Biochemist: The target is a bacterial thiamine-binding protein: MNHISKAYQYFLFDFCLIKERIPMLAHIQFIPVGTGEELKELIAKTVDIIEKTELDYQLTSMGTLVEGEWDEIMALVRKCHDTLFEQANRIVTSIVLDDRKDAKNRLKGKVLEVEYALGRSLKTAGLT

The starting nanobody, numbered sequentially along its chain: QVQLQESGGGLVQAGGSLRLSCAASGRTRRVRAMAWFRQTPGKEREFVAAIHLRSGDTLYADSVKGRLTISRGNAKNTVSLQMNVLKPDDTAVYYCAAFSLRYSGIDVYWGQGTQVTVSS

Co-folded model of the target and the binder:
């Protein structure tokens, strides 16, 4: 249940982005080569590793979506590789990153539109 | 999911002081800001104060500036609202909010609220 206006939601979103970036979305697929029937167990091990990171993730039929920062994603991938190499000799890993430098401009534009519609300025102390 | 627990509300005389506290627990890794809102019957929730947890930057509504102070608490993901020189107009249910930064935007979590009553 959302009990505040959209104006406050957008305004506070920009406040949350002060010196912050939205996390990256990473699609990660591990393909251990030559494992045959062991693939299911190996994938389960990677899911356990991802869960223990406490990063937001979603399993898909084509791999795993994970939200995180660069170091978090790369550390996760490295740990999964180290674990998979206990049973596999070769791993092909696909990583696709959606990394947005600055969502701040989009949100600031919406805050200004709301201020114009209201006919007054909102309190934005601490924002640039 | 983020759970919020407020404390510190109650009855106080006009001119008095009160300190509210709010603690966030659960999946707090991406919580970047916390805020206080207040609500009187028949009105929308009114913004009171916000703090960015990493930078310490604060933001206040004009109606409370100089009398109310938001700060980070001693424990991680904890904020407090120091309320000084309280007026009957400050009587409201005070809600804590936490703002979690996600790829898709901001998730907003609310506490159950704590009553503050200022008597003349």
């Amino acid at each position: 249940m959302n009990h505040i206006s959209k104006a406050y939601q957008y305004f506070l979103f920009d406040f949350c982005l002060i010196k912050e970036r939205i996390p990256m979305l990473a699609h990660i697929q591990f393909i251990p080569v030559g494992t045959g029937e062991e693939l299911k167990e190996l994938i389960a091990k990677t899911v356990d590793i991802i869960e223990k990171t406490e990063l937001d993730y979603q399993l898909t039929s084509m791999g795993t979506l994970v939200e995180g920062e660069w170091d978090e994603i790369m550390a996760l991938v490295r740990k999964c590789h180290d674990t998979l190499f206990e049973q596999a000799n070769r791993i092909v890993t696909s990583i696709v990153l959606d990394d947005r430098k600055d969502a701040k401009n989009r949100l600031k534009g919406k805050v200004l539109e709301v201020e114009y519609a209201l006919g007054r300025s909102l309190k934005t102390a601490g924002l640039t | 999911q983020v759970q919020l627990q407020e404390s510190g509300g109650g009855l106080v005389q006009a001119g008095g002081s009160l300190r509210l506290s709010c603690a966030a627990s659960g999946r707090t890794r991406r919580v970047r800001a916390m805020a206080w809102f207040r609500q009187t019957p028949g009105k929308e929730r009114e913004f009171v104060a916000a703090i960015h947890l990493r930078s310490g930057d604060t933001l206040y509504a004009d109606s409370v500036k100089g009398r109310l102070t938001i700060s980070r608490g001693n424990a991680k993901n904890t904020v407090s609202l120091q309320m000084n020189v309280l007026k009957p107009d400050d009587t409201a249910v005070y809600y804590c909010a936490a703002f979690s930064l996600r790829y898709s935007g901001i998730d907003v979590y609310w506490g159950q609220g704590t009553q503050v009553t200022v008597s003349s």

Structural biologist: All structures and binding outcomes here are computed predictions rather than measurements.

Biochemist: How does the nanobody fare with R27Y/R54L/I106V?

Structural biologist: It ranks worse. R27 in CDR1 and R54 in CDR2 formed salt bridges with the target's D56 and E20, while I106 in CDR3 lay against target F13 and C16. Losing those charge pairs may matter, but the candidate has no reliable pose to inspect.

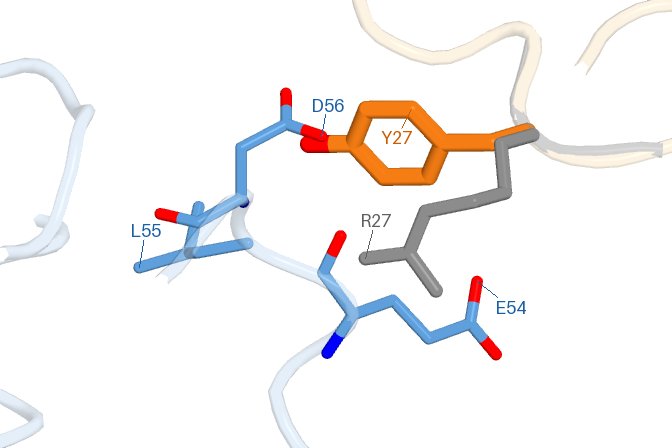
R27Y overlaid on the earlier pose near target E54, L55 and D56, with the old side chain gray, the new orange and the target blue. Only one of the repeated predictions is pictured each time, with dashes for its possible hydrogen bonds; some don't hold up in repeat predictions, and the text doesn't count them.

Biochemist: What about F99K, in CDR3?

Structural biologist: It ranks about the same. Phenylalanine rested on the target's helical L12 and C16. In a shifted pose, lysine hydrogen-bonds to the backbone of target F11, L12 and F15, perhaps offsetting the framework's lost contacts with target I4 and Y8.

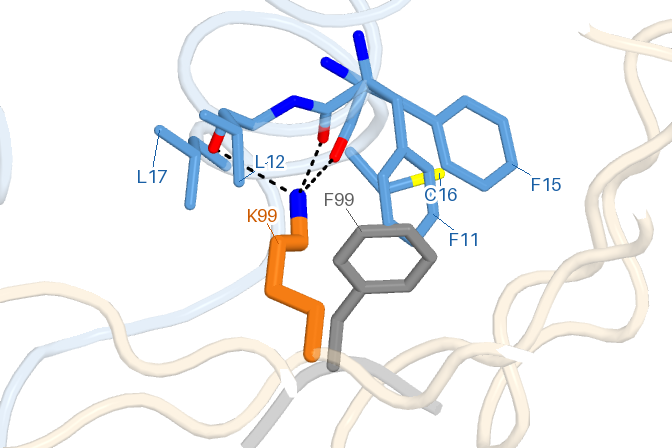
F99K beside target F11, L12, F15 and C16.

Biochemist: And L101T, in the same loop?

Structural biologist: That replacement is predicted to be neutral. Leucine met the target's hydrophobic L17 and I22, whereas the smaller threonine only grazes target E20 and P23. The nanobody shifts and its D57 pairs with target K19, which may compensate.

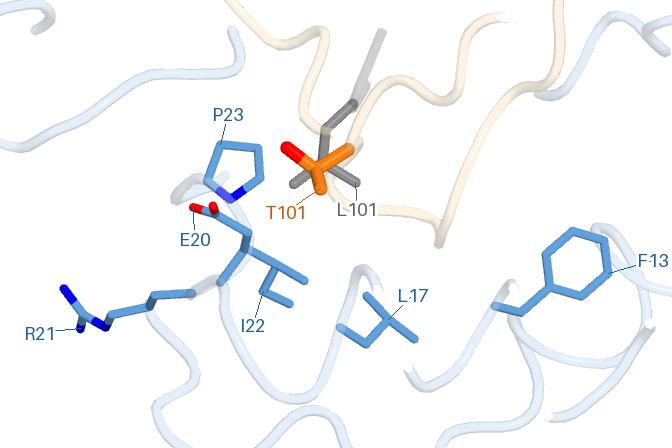
L101T with target L17, E20, I22 and P23.

Biochemist: What does I106V do alone?

Structural biologist: Predicted binding is essentially unchanged. Valine, one carbon smaller, keeps the hydrophobic contacts with target F13 and C16. That points to the arginine replacements as the likelier cause of the first candidate's decline.

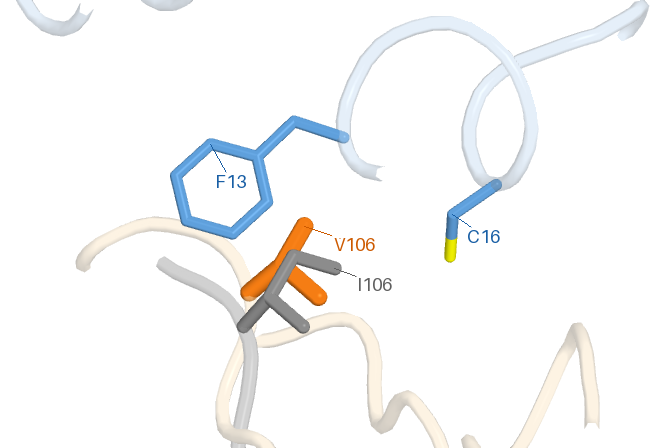
I106V next to target F13 and C16.

Biochemist: How about R30K, in CDR1?

Structural biologist: It is predicted to weaken binding. Arginine lay against target P23 and paired with E69, while lysine pairs with target E72 instead. The charge survives, so arginine's reach and flat guanidinium group probably count too.

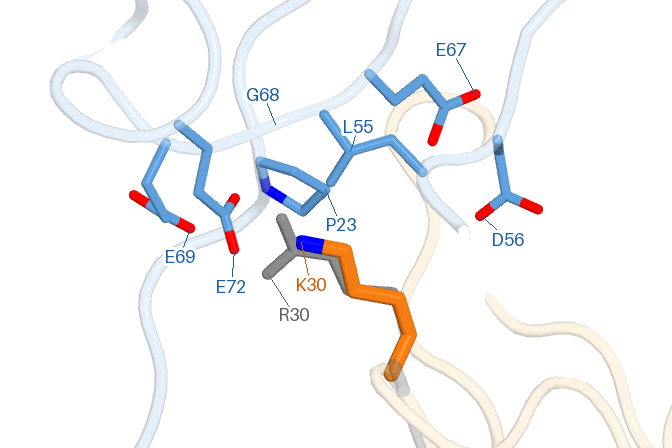
R30K near target P23, E69 and E72.

Biochemist: What happens with R30A/Y103F?

Structural biologist: This candidate ranks far worse. Alanine cannot keep R30's salt bridge. In CDR3, Y103 nestled against the target's strand residues L25, E67 and D98, hydrogen-bonding to D98, and phenylalanine lacks its hydroxyl. No dependable pose emerges, and either loss could contribute.

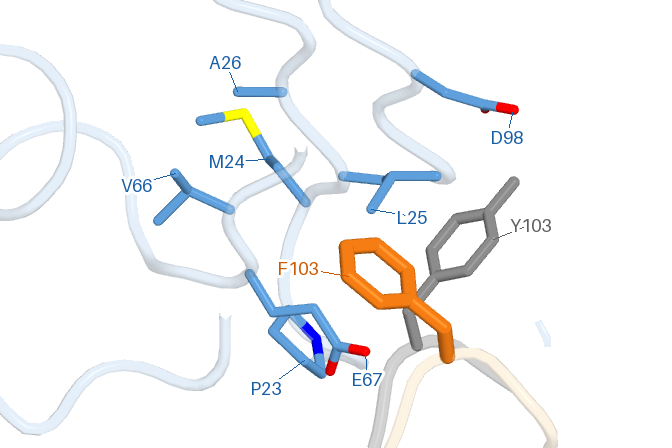
Y103F superimposed on the earlier pose, with target L25, E67 and D98.

Biochemist: And R27F/A50W?

Structural biologist: The pair makes a poorer predicted binder. Phenylalanine touches target L55 but gives up arginine's hydrogen bond to that backbone and its salt bridge with target D56. In CDR2, alanine sat against target F15, whereas the bulky tryptophan meets L12 in a shifted pose. Lost charge and added bulk are both plausible causes.

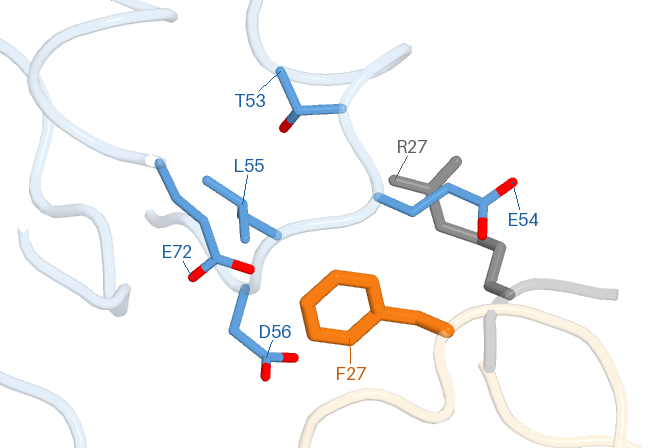
R27F beside target E54, L55 and D56.

Biochemist: What does Y103K do?

Structural biologist: It is predicted to bind far worse, with no trustworthy pose. Lysine could in principle pair with target E67 or D98, but charge apparently cannot stand in for a ring that covers target L25 while presenting a hydroxyl to D98.

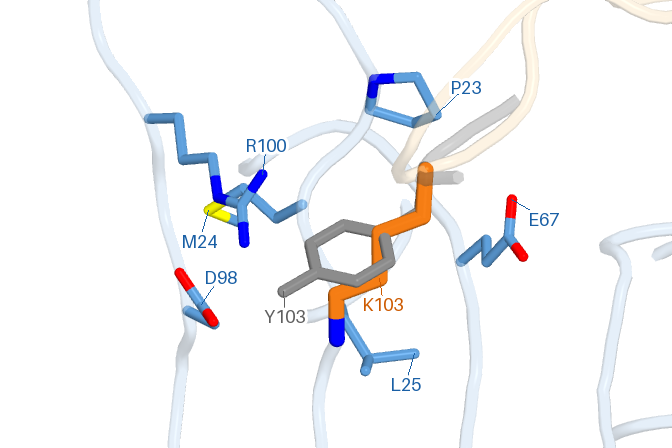
Y103K placed on the earlier pose, near target L25, E67 and D98.

Biochemist: How does R32M, in CDR1, compare?

Structural biologist: It ranks level with the running best. Methionine keeps arginine's contact with target E20 without the salt bridge. As the pose shifts, nanobody D57 pairs with target K19, so one charge pair may substitute for another.

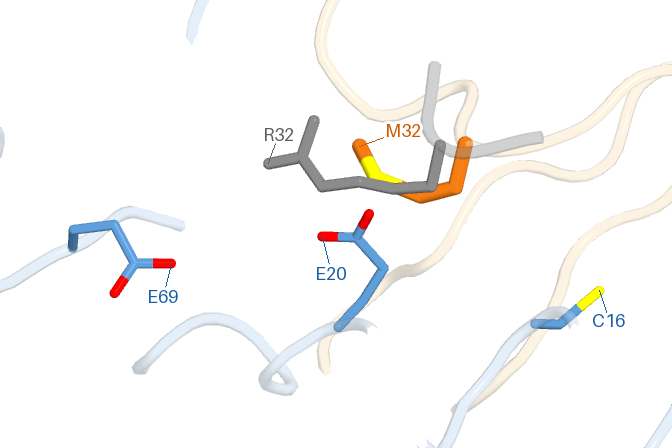
R32M with target C16, E20 and E69.

Biochemist: And H52R, in CDR2?

Structural biologist: The predicted effect is neutral. Histidine touched target F15, C16 and E20, hydrogen-bonding to E20 and the I18 backbone. Arginine touches target F15 and I18 and bonds to the F15 backbone, but sits near the like-charged K19. Gains and losses seem to cancel.

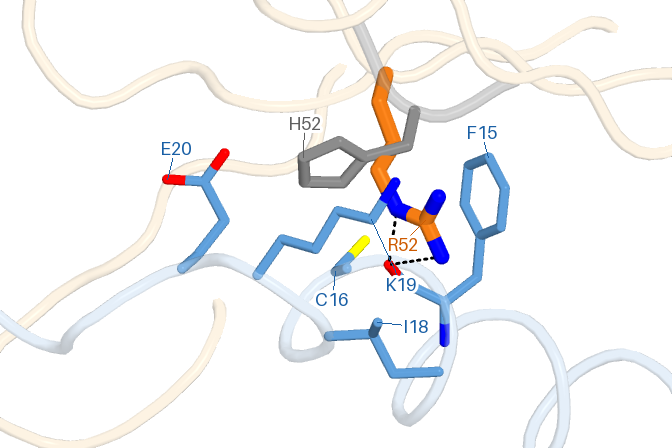
H52R among target F15, I18, K19 and E20.

Biochemist: What about D57I/L101F/D107F?

Structural biologist: This candidate ranks better and becomes the running best. In CDR2, D57 only skimmed target F15 and I18, while isoleucine lies against K19. F101 trades target L17 and I22 for C16 and E20. In CDR3, D107 had no stable partner, and phenylalanine just brushes target L112. Removing two acids may suit a site rich in carboxylates, but no single replacement can take the credit.

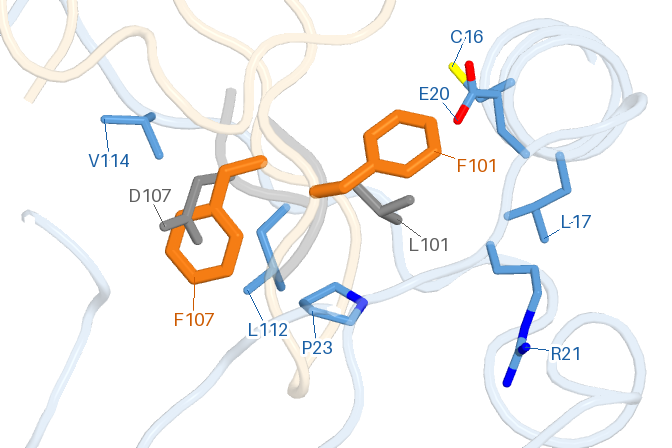
L101F/D107F with target C16, L17, E20 and L112.

Biochemist: What does T58Y add to that design?

Structural biologist: It is predicted to strengthen binding and is carried forward. Both threonine and tyrosine at this CDR2 position have only glancing contact with target F15, so the contacts do not explain the gain.

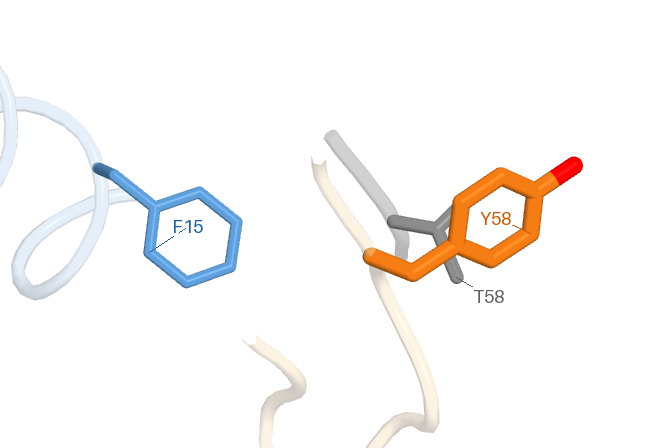
T58Y near target F15.

Biochemist: How does Y103R/F107D fare?

Structural biologist: It ranks far worse than the running best. Arginine retains tyrosine's contacts with target L25 and E67 and forms a salt bridge with D98, but approaches the target's positive R100. Neither residue at 107 holds a stable contact. Repulsion and loss of the tyrosine ring may hurt, though the restored acid could too.

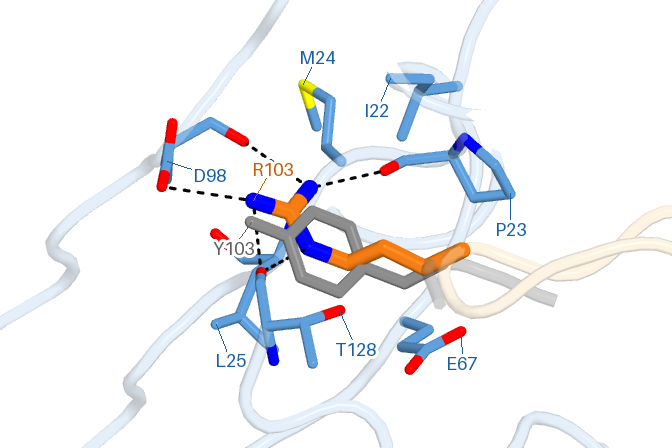
Y103R beside target L25, E67 and D98.

Biochemist: And L59F, in CDR2?

Structural biologist: That replacement is predicted to be strongly deleterious. Leucine fitted against target F11 and F15, whereas phenylalanine only skims Y10 and D14. The pose shifts, and framework F37 and F47 lose target L12 and Y8, respectively. The ring is probably too bulky for this spot on the helix.

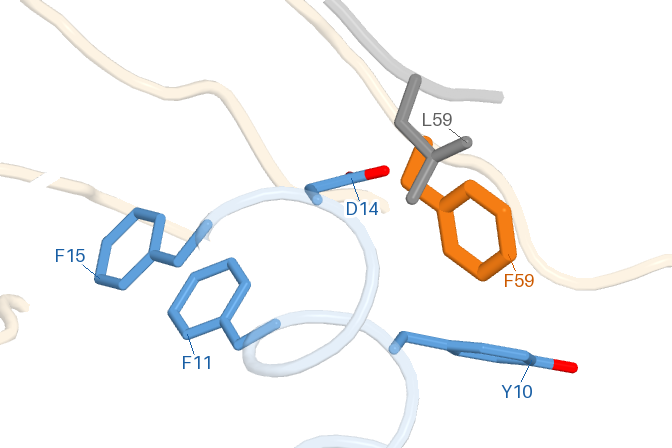
L59F with target Y10, F11, D14 and F15.

Biochemist: What about R54K/F101L/F107D?

Structural biologist: It is a much poorer predicted binder. R54 paired with target E20 and E69, but lysine hardly reaches K19 and E20. As the pose shifts, leucine at 101 leaves target C16 and E20 for F13, L17 and P23. Aspartate at 107, where phenylalanine had no firm partner, lands near the target's acidic D56. Lost salt bridges and new repulsion could both contribute.

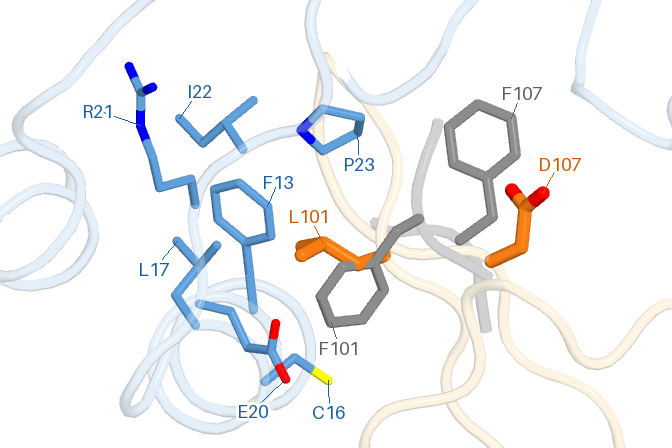
F101L/F107D near target F13, C16, L17, E20 and P23.

Biochemist: How does H52W do?

Structural biologist: It ranks far worse. Histidine in the running best touches target F15 and I18 and hydrogen-bonds to their backbone. Tryptophan meets C16 instead, and the shifted framework loses contacts with target I4 and L12. Since flexible arginine was tolerated earlier, rigid bulk and lost hydrogen bonding are the likely problems.

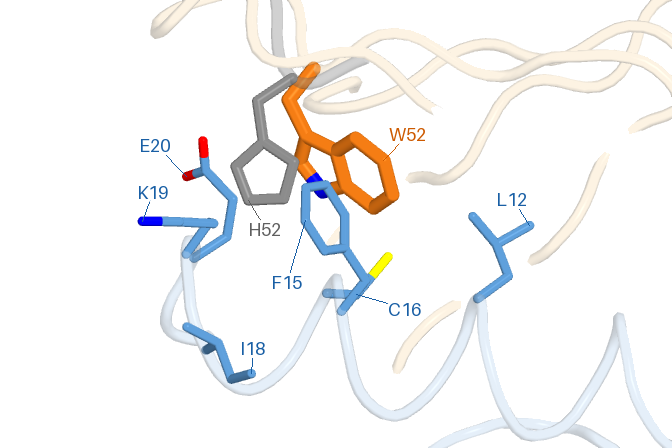
H52W among target F15, C16 and I18.

Biochemist: And A33V/R102M?

Structural biologist: The candidate is predicted to bind better and becomes the running best. In CDR1, alanine only grazed target C16, while valine contacts both F15 and C16. In CDR3, methionine stays against target D56 but gives up arginine's salt bridges with D56 and E67. Nanobody F47 also gains contact with target F11. Fuller packing along the helix may outweigh the lost charge, though neither replacement is isolated.

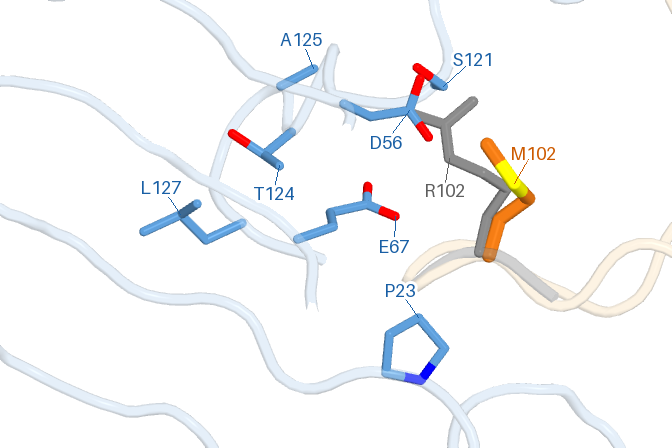
R102M beside target P23, D56 and E67.

Biochemist: Which design is best overall?

Structural biologist: The one carrying A33V/D57I/T58Y/L101F/R102M/D107F. It ranks far better than the start and has a confidently predicted interface: QVQLQESGGGLVQAGGSLRLSCAASGRTRRVRVMAWFRQTPGKEREFVAAIHLRSGIYLYADSVKGRLTISRGNAKNTVSLQMNVLKPDDTAVYYCAAFSFMYSGIFVYWGQGTQVTVSS

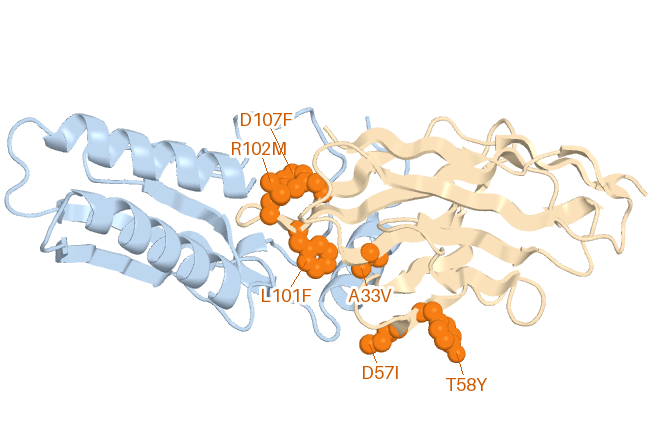
The final complex, with the target pale blue, the nanobody pale orange and side chains that differ from the start as orange spheres.

Biochemist: So what does this target want from a binder?

Structural biologist: The predictions favor well-fitted hydrophobic side chains along the target's helix from Y8 to C16, supplied by nanobody V33, F37, F47, A50, L59, F99 and I106. Position 52 suits a hydrogen-bond donor such as histidine. They also favor tyrosine at 103, against target L25, E67 and D98, and arginine at 30, facing target E69 and E72. Arginines at 27 and 54, pairing with target D56, E20 and E69, look worth keeping, although they change only alongside other residues. Those at 32 and 102 appear dispensable.

The best design also has hydrophobic residues at 57, 101 and 107 and an unexplained benefit from Y58, while its CDR3 backbone hydrogen-bonds to target L112 and V114. The predictions argue against larger rings at 52 and 59 and lysine at 30 or 103. Less certainly, they disfavor tryptophan at 50, arginine at 103 and aspartate at 107.